The target was a TfoX/Sxy family protein from Chloroflexota, or possibly one domain of it. Its site spanned helices and loops, combining aromatic and aliphatic side chains with basic and acidic ones.

Target sequence: MRGDLVKLRNIGAKSAAKLADIGVTSSSQLAEMGAVEAYRRLRSQRDVNIAMLWALQGALLDLPWYDLPPDIKQALLDELAEQPSAPDAQF

Starting antibody Fv: VH: DVQLVESGGGLVQPGGSRKLSCAASGFTFSDYDMHWVRQAPEKGLEWVAYIRRDGSIKYYADTVKGRFTISRDNPKNTLFLQMTSLRSEDTAMYYCARIVPDDDDNPIFRLVWGAGTTVTVSS VL: DIQLTQSPASLAVSLGQRVTISCRASESVTEYGLSYMQWYQQKPGQPPKLLIYAASNLESGVPARFSGSGSGTDFSLNIHPVEEDDIAMYFCQQERGGRLTFGGGTKLEIK

In silico complex, binder last:
Amino acid sequence: MRGDLVKLRNIGAKSAAKLADIGVTSSSQLAEMGAVEAYRRLRSQRDVNIAMLWALQGALLDLPWYDLPPDIKQALLDELAEQPSAPDAQF
Amino acid sequence: DVQLVESGGGLVQPGGSRKLSCAASGFTFSDYDMHWVRQAPEKGLEWVAYIRRDGSIKYYADTVKGRFTISRDNPKNTLFLQMTSLRSEDTAMYYCARIVPDDDDNPIFRLVWGAGTTVTVSS
Amino acid sequence: DIQLTQSPASLAVSLGQRVTISCRASESVTEYGLSYMQWYQQKPGQPPKLLIYAASNLESGVPARFSGSGSGTDFSLNIHPVEEDDIAMYFCQQERGGRLTFGGGTKLEIK
Repeated sequence: MRGDLVKLRNIGAKSAAKLADIGVTSSSQLAEMGAVEAYRRLRSQRDVNIAMLWALQGALLDLPWYDLPPDIKQALLDELAEQPSAPDAQF
Repeated sequence: DVQLVESGGGLVQPGGSRKLSCAASGFTFSDYDMHWVRQAPEKGLEWVAYIRRDGSIKYYADTVKGRFTISRDNPKNTLFLQMTSLRSEDTAMYYCARIVPDDDDNPIFRLVWGAGTTVTVSS
Repeated sequence: DIQLTQSPASLAVSLGQRVTISCRASESVTEYGLSYMQWYQQKPGQPPKLLIYAASNLESGVPARFSGSGSGTDFSLNIHPVEEDDIAMYFCQQERGGRLTFGGGTKLEIK
């Protein structure tokens, strides 16, 4: 159930399937959850690198993951550090 | 089935101009950021220019700034490199390259390369 | 721009020996544990072929005798044991911030 996710920049069929596993099947659901929370959930279930966080935010902003502005990257990292997911999850 | 075919190379005198083309097929060209990369004879690769998929953002290597212009015609699946004020140092095989969006487990940067077209700048 | 300096510029080794090629970046190409560093092999008349991505990950279909290491500004490509098919040009490439740069290349020959 990958809906319109594959139309987003940085998100292909494999990434869309990963997002479906965490309950995100549409671009509106991704926007509602936000890149940081989606990244936390993905990381809790599988080995993903930090570029996946860039890719998720870039998908919402229509930017390539490799050209996400440094101030946006820092804001994402700050958010990631402030609100970890479940208490037993490691980030 | 992804193909990138460069054309428009050839012999040109110093100070001259030349416009390279890259015809794309086998993929939705308008979805992809594109690059030009060149390789002087028996030398390494040098990145030349980048253009965002919608054409809104362009970057150039310092060695070509002010002399080269990258552009694209998405309806015609074509990438261009307009070169002016050519120098002997610009003699190279010119490749267009597509950035592959990561559709693997983790994002990576991959380039899909064309066959290249040679520009020779000689007096 | 981030400049990449490769060494050596060329070398010749006997079959079965170990080769180490160095790539040094003028500033860090590593962010939060992810290194934006790739290694390519290029044989005459062919476009480049990806060997190693993100500093240390082997591209699918590439023999395990290739390996990569490093972080920050210092990276290495290792080939062991060297085989005849490895005669080629090798270069590093970085893409931090979306701006590609390449090392000058290392020519590998078998003596």

All structures, and every judgment that binding rose or fell, were computed rather than measured. Numbering is sequential along each chain. Binder residues are marked heavy or light, and unmarked residues belong to the target. Each design was built on and compared with the reference, the best design so far.

## Design 1

Heavy aspartate 33 was mutated to serine and heavy asparagine 106 to glycine. The aspartate had formed a salt bridge with Arg9 and a hydrogen bond to Tyr66, while the asparagine had bonded to the Asp47 and Asn49 backbone.

The pair was predicted to hurt binding and was discarded. No reliable pose emerged, so the loss of those polar contacts was only a possible cause.

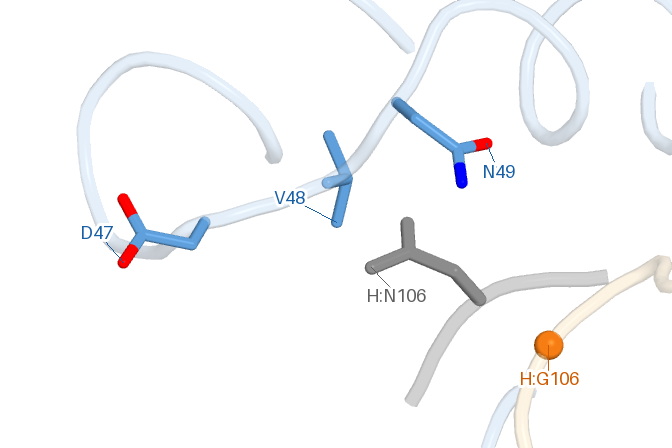
Heavy asparagine 106 to glycine, with the old residue gray, the new one orange, and target Asp47, Val48 and Asn49 blue. Dashes in these pictures mark polar contacts in a single prediction; the description keeps to bonds found in a majority of the models.

## Design 2

Heavy proline 107 was mutated to tyrosine and heavy phenylalanine 109 to leucine. The proline had rested against Ala51, Met52 and Trp65, and the phenylalanine against Tyr66.

The computed effect on binding was favorable, and this design became the reference. The tyrosine kept the proline's contacts, reached Asn10 and Ala55, and hydrogen-bonded to Ser15 and the Asn10 backbone. The leucine touched both Trp65 and Tyr66. A hydroxyl-tipped ring plausibly suited this hydrophobic patch with its polar edge, although neither mutation was tested alone.

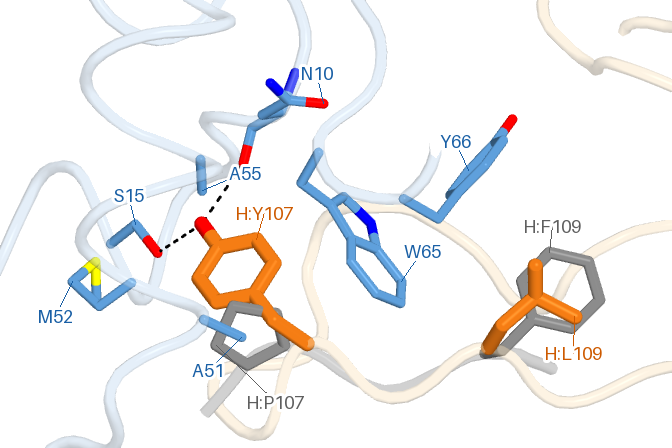
Heavy proline 107 to tyrosine and phenylalanine 109 to leucine, with target Asn10, Ser15, Trp65 and Tyr66.

## Design 3

Heavy aspartate 105 was mutated to serine and heavy isoleucine 108 to leucine. The aspartate had only grazed Lys14 and Lys18, and the isoleucine Trp65.

The variant showed a predicted affinity loss and was set aside. The serine made no lasting contact, the leucine remained marginal, and heavy Arg52 left Pro64. Removing a negative charge near two lysines may have weakened electrostatic attraction.

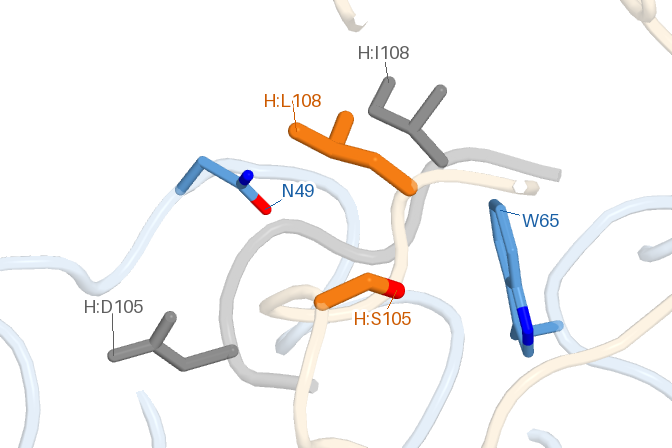
Heavy aspartate 105 to serine and isoleucine 108 to leucine near target Asn49 and Trp65, with the old binder overlaid on the new pose.

## Design 4

The heavy chain mutations were arginine 52 to leucine, aspartates 103 and 105 to tryptophan, and tyrosine 107 to leucine. The arginine had contacted Pro64 and Asp67, and the aspartates had lain along Gly12, Lys14 and Lys18. The tyrosine had linked the Met52 patch to Asn10 and Ser15.

Modelled binding dropped, and the reference stood. Heavy Trp103 took over much of the tyrosine's surface, heavy Trp105 met Asp47, and both leucines kept nonpolar contacts. This packing apparently did not repay the lost hydrogen bonds and Asp67 salt bridge.

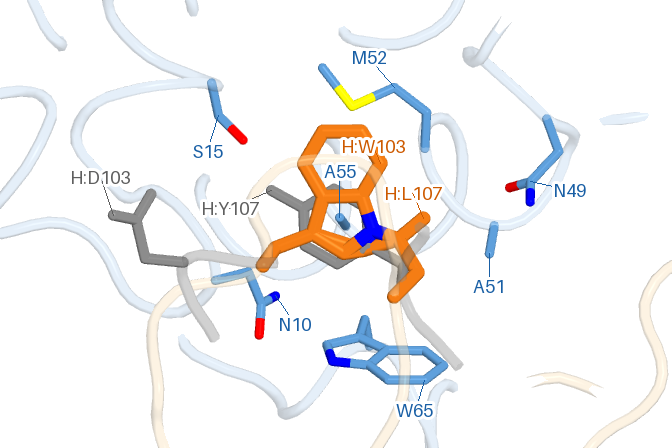
Heavy aspartate 103 to tryptophan and tyrosine 107 to leucine, with target Asn10, Ser15, Met52 and Trp65.

## Design 5

Heavy tyrosine 107, on the Met52 patch, was mutated to glutamine, and light tyrosine 32, against Ile50 and Leu77, to phenylalanine.

Against the reference, predicted binding was judged far worse. The phenylalanine preserved its contacts, but the glutamine touched only Asn49 and Ala51, and heavy Tyr59 lost its bond to Asp67. Losing the ring at heavy 107 was the likelier cause.

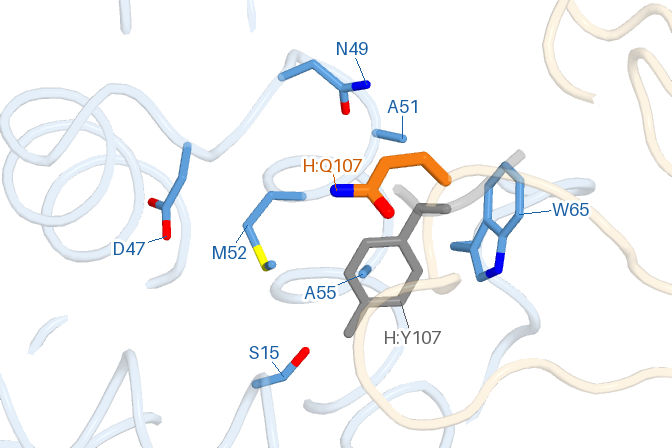
Heavy tyrosine 107 to glutamine, with target Asn49, Ala51, Met52 and Trp65.

## Design 6

This design changed heavy aspartate 103 to arginine, heavy aspartate 105 to proline, heavy leucine 109 to arginine and light glutamate 31 to arginine. The aspartates had bordered Lys14, the leucine had covered Trp65 and Tyr66, and the glutamate had brushed Ile50, Trp54 and Lys73.

The set was predicted to hurt binding greatly and was rejected. The binder could not be placed with confidence. Repulsion from the target's lysines and a charge on the aromatic surface were plausible causes.

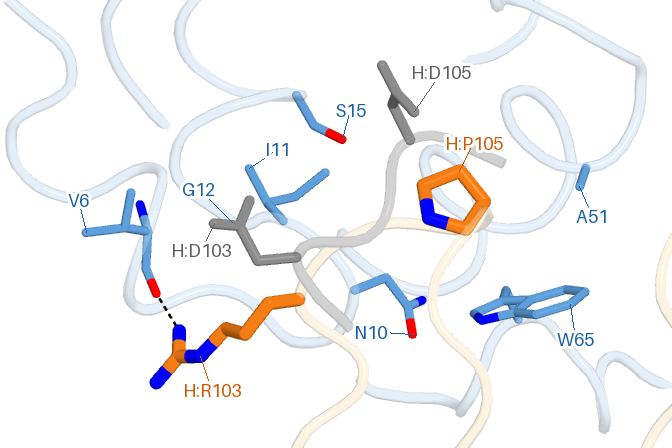
Heavy aspartate 103 to arginine and aspartate 105 to proline, with target Asn10, Gly12 and Ser15.

## Design 7

Heavy isoleucine 99, which had touched Tyr66, was mutated to tyrosine. Heavy tyrosine 107, which had bonded to Asn10 and Ser15, was mutated to histidine.

The computed call was strongly unfavorable, leaving the reference unchanged. Heavy Tyr99 still met Tyr66. The histidine kept the Asn10 backbone bond but lost Ser15 and Ala51, and heavy Arg52 lost its Asp67 salt bridge. The smaller ring may have spanned the patch less fully.

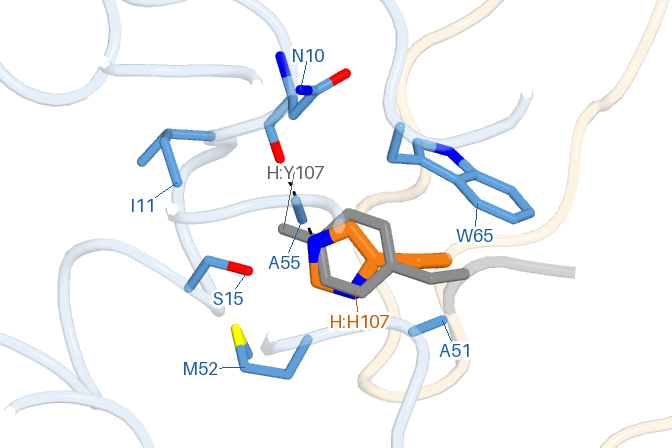
Heavy tyrosine 107 to histidine, with target Asn10, Ser15, Met52 and Trp65.

## Design 8

The mutations were heavy proline 101 to tyrosine, heavy isoleucine 108 to tyrosine, heavy leucine 109 to tryptophan and light glycine 98 to leucine. Of the old residues, only the leucine had made firm contact, with Trp65 and Tyr66.

The variant gave a predicted affinity gain and became the reference. Heavy Tyr101 lay against Asn10, Trp65 and Tyr66, and light Leu98 against Tyr66 and Asp67. Heavy Trp109 kept both aromatic partners, while heavy Tyr108 stayed peripheral. Fuller enclosure of Trp65 and Tyr66 probably contributed.

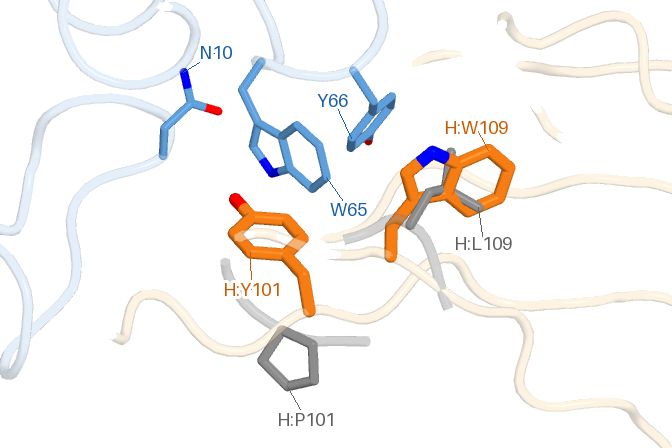
Heavy leucine 109 to tryptophan and proline 101 to tyrosine, with target Asn10, Trp65 and Tyr66.

## Design 9

Heavy asparagine 106, by then only skimming Asn49, was mutated to glutamine. Heavy tryptophan 109, on Trp65 and Tyr66, was returned to leucine.

Binding rose in the model, and both mutations were carried forward. The glutamine lay against Asn49 and hydrogen-bonded to the Asp47 backbone, perhaps helped by its extra methylene. The leucine retained both aromatic contacts, suggesting that tryptophan's bulk was unnecessary.

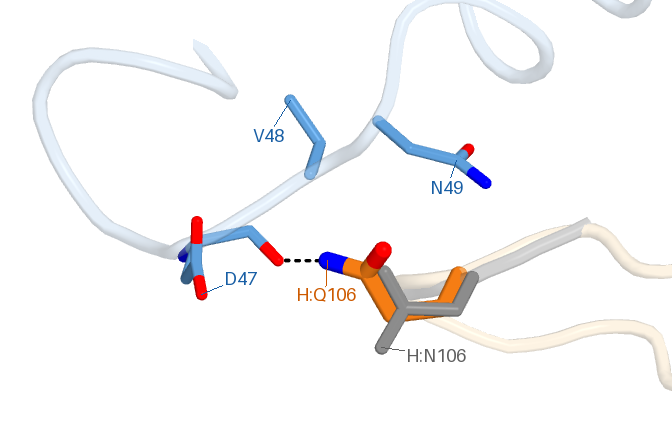
Heavy asparagine 106 to glutamine, with target Asp47, Val48 and Asn49.

## Design 10

This design changed heavy arginine 52 to leucine, heavy aspartate 104 to asparagine, light leucine 34 to proline and light leucine 98 to valine. The arginine had paired with Asp67 and the aspartate with Lys18. Light Leu34 had touched Ile50, and light Leu98 had touched Tyr66 and Asp67.

Its computed binding was judged worse, and the reference was kept. The nonpolar contacts largely survived, but both salt bridges and the bond from heavy Tyr59 to Asp67 disappeared. These polar losses likely explained the decline.

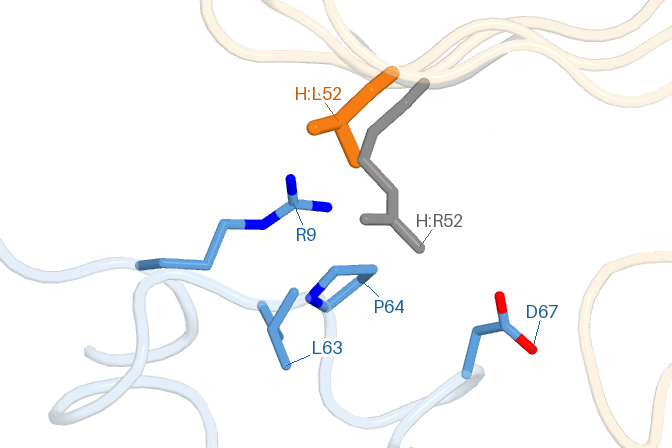
Heavy arginine 52 to leucine, with target Arg9, Pro64 and Asp67.

## Design 11

Light methionine 37 was mutated to leucine and light glycine 97 to asparagine. Neither had made sustained contact with the target.

The pair was predicted to hurt binding severely and was discarded. Neither new residue engaged the target, although heavy Asp33 and heavy Arg53 lost contacts with Arg9. Contacts at the mutated positions did not explain the result.

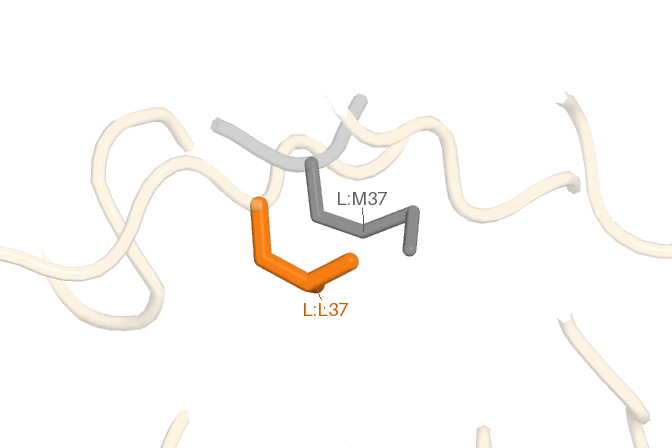
Light methionine 37 to leucine, with no target residue near enough to draw.

## Design 12

Heavy isoleucine 99 was mutated to threonine and heavy leucine 109 to phenylalanine. Both had touched Tyr66, and the leucine also Trp65.

The predicted effect was strongly unfavorable, so neither was kept. Those contacts persisted and the threonine added a hydrogen bond to Tyr66, but heavy Tyr101 left Trp65 and heavy Tyr59 no longer lay against Asp67. The fit may have loosened, though the contacts explained so large a drop poorly.

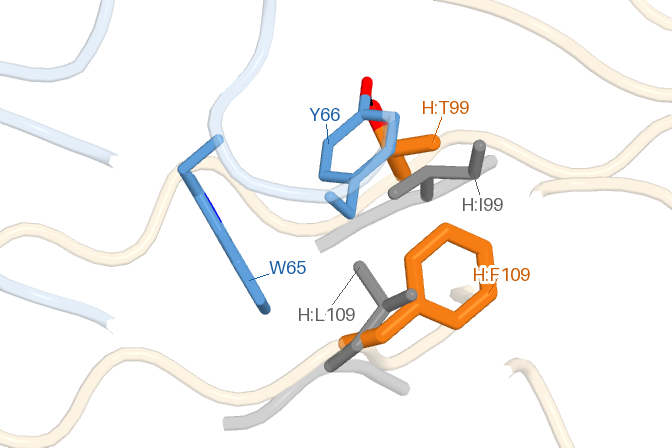
Heavy leucine 109 to phenylalanine and isoleucine 99 to threonine, with target Trp65 and Tyr66.

## Design 13

Heavy aspartate 33 was mutated to lysine and heavy isoleucine 99 to threonine. Both had contacted Tyr66, and the aspartate had paired with Arg9.

A large predicted affinity loss left the reference in place. Neither new residue held a contact, and heavy Arg53 moved from Arg9 to Pro64 and Asp67. Charge reversal beside Arg9 was a likely factor, but the threonine had also featured in the previous loss.

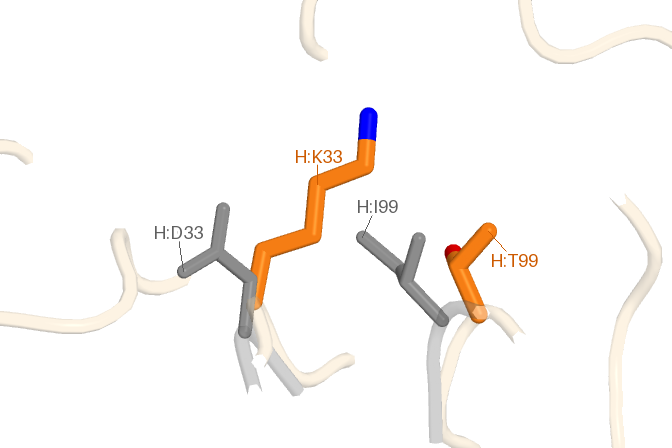
Heavy aspartate 33 to lysine and isoleucine 99 to threonine, with the old binder overlaid on the new pose and no target residue near enough to draw.

## Design 14

Heavy tyrosine 101 was mutated to arginine and heavy tyrosine 107 to histidine. The first had covered Asn10, Trp65 and Tyr66. The second had filled the Met52 patch and bonded to Asn10, Ser15 and Asn49.

Modelled binding dropped sharply, and the design was rejected. The arginine only grazed Val6, Leu8 and Arg9, while the histidine again lacked the Ser15 bond. Uncovering the aromatic pair and placing a positive charge near Arg9 may both have been costly.

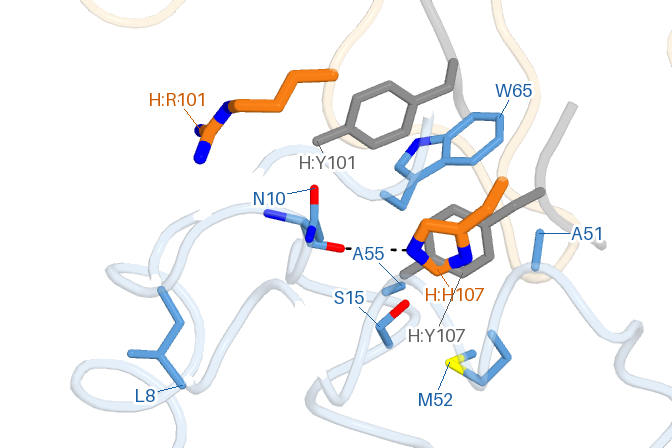
Heavy tyrosine 107 to histidine and tyrosine 101 to arginine, with target Leu8, Asn10, Ser15 and Trp65.

## Design 15

Heavy tyrosine 59 was mutated to phenylalanine and light glutamate 31 to glutamine. The tyrosine had hydrogen-bonded to Asp67, while the glutamate had bonded to Trp54 and paired with Lys73.

Predicted binding was judged far worse than that of the reference, which was retained. All those interactions vanished, the pose shifted, and heavy Asp33 lost Arg9 and Tyr66. The hydroxyl, the carboxylate or both probably helped orient the binder.

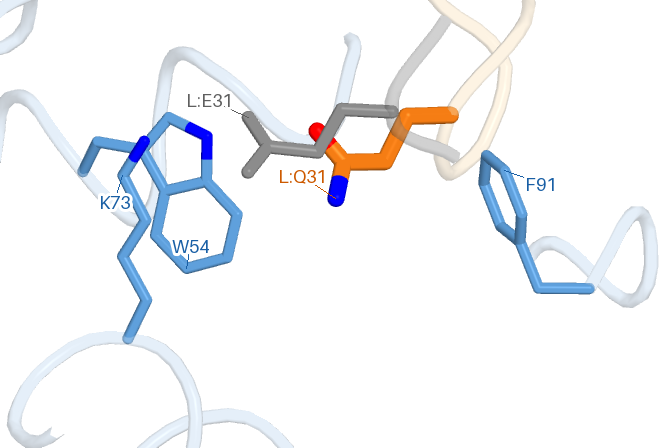
Light glutamate 31 to glutamine, with target Trp54, Lys73 and Phe91.

## The resulting interface

Design 9 was the best overall, with far better predicted binding than the start. It carried heavy Tyr101, Gln106, Tyr107, Tyr108 and Leu109, together with light Leu98.

Final sequence: VH: DVQLVESGGGLVQPGGSRKLSCAASGFTFSDYDMHWVRQAPEKGLEWVAYIRRDGSIKYYADTVKGRFTISRDNPKNTLFLQMTSLRSEDTAMYYCARIVYDDDDQYYLRLVWGAGTTVTVSS VL: DIQLTQSPASLAVSLGQRVTISCRASESVTEYGLSYMQWYQQKPGQPPKLLIYAASNLESGVPARFSGSGSGTDFSLNIHPVEEDDIAMYFCQQERGLRLTFGGGTKLEIK

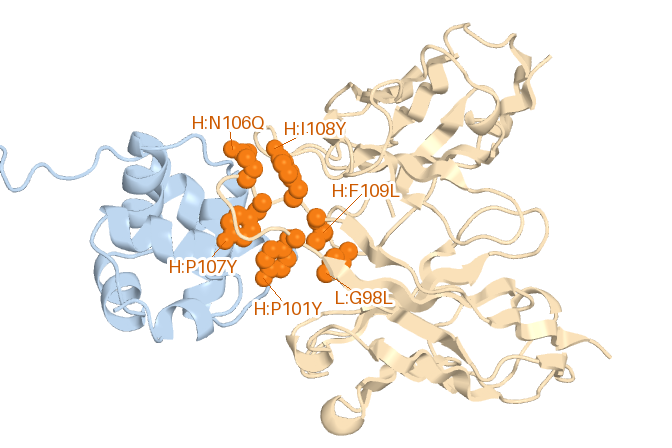
The final complex, with the target pale blue, the binder pale orange and side chains that differ from the start as orange spheres.

The predictions favored enclosing target Trp65 and Tyr66 with an aromatic ring at heavy 101 and aliphatic side chains at heavy 99, heavy 109 and light 98. At heavy 107 they favored tyrosine, which covered the Met52 patch while bonding to Asn10 and Ser15. At heavy 106, glutamine reached the Asp47 backbone.

Around this core, they favored complementary polar groups: acids at heavy 33 for Arg9, heavy 104 and 105 for Lys18 and Arg46, and light 31 for Lys73. Heavy Asp103 bonded to the backbone from Gly12 to Ser15, while heavy Arg52 and heavy Tyr59 held Asp67.

Because mutations came in groups, these individual preferences remained inferences. The predictions argued against neutralizing or reversing the interface charges, replacing the tyrosines at heavy 59, 101 and 107, and assuming that positions without target contacts, such as light 37 and 97, could be changed freely.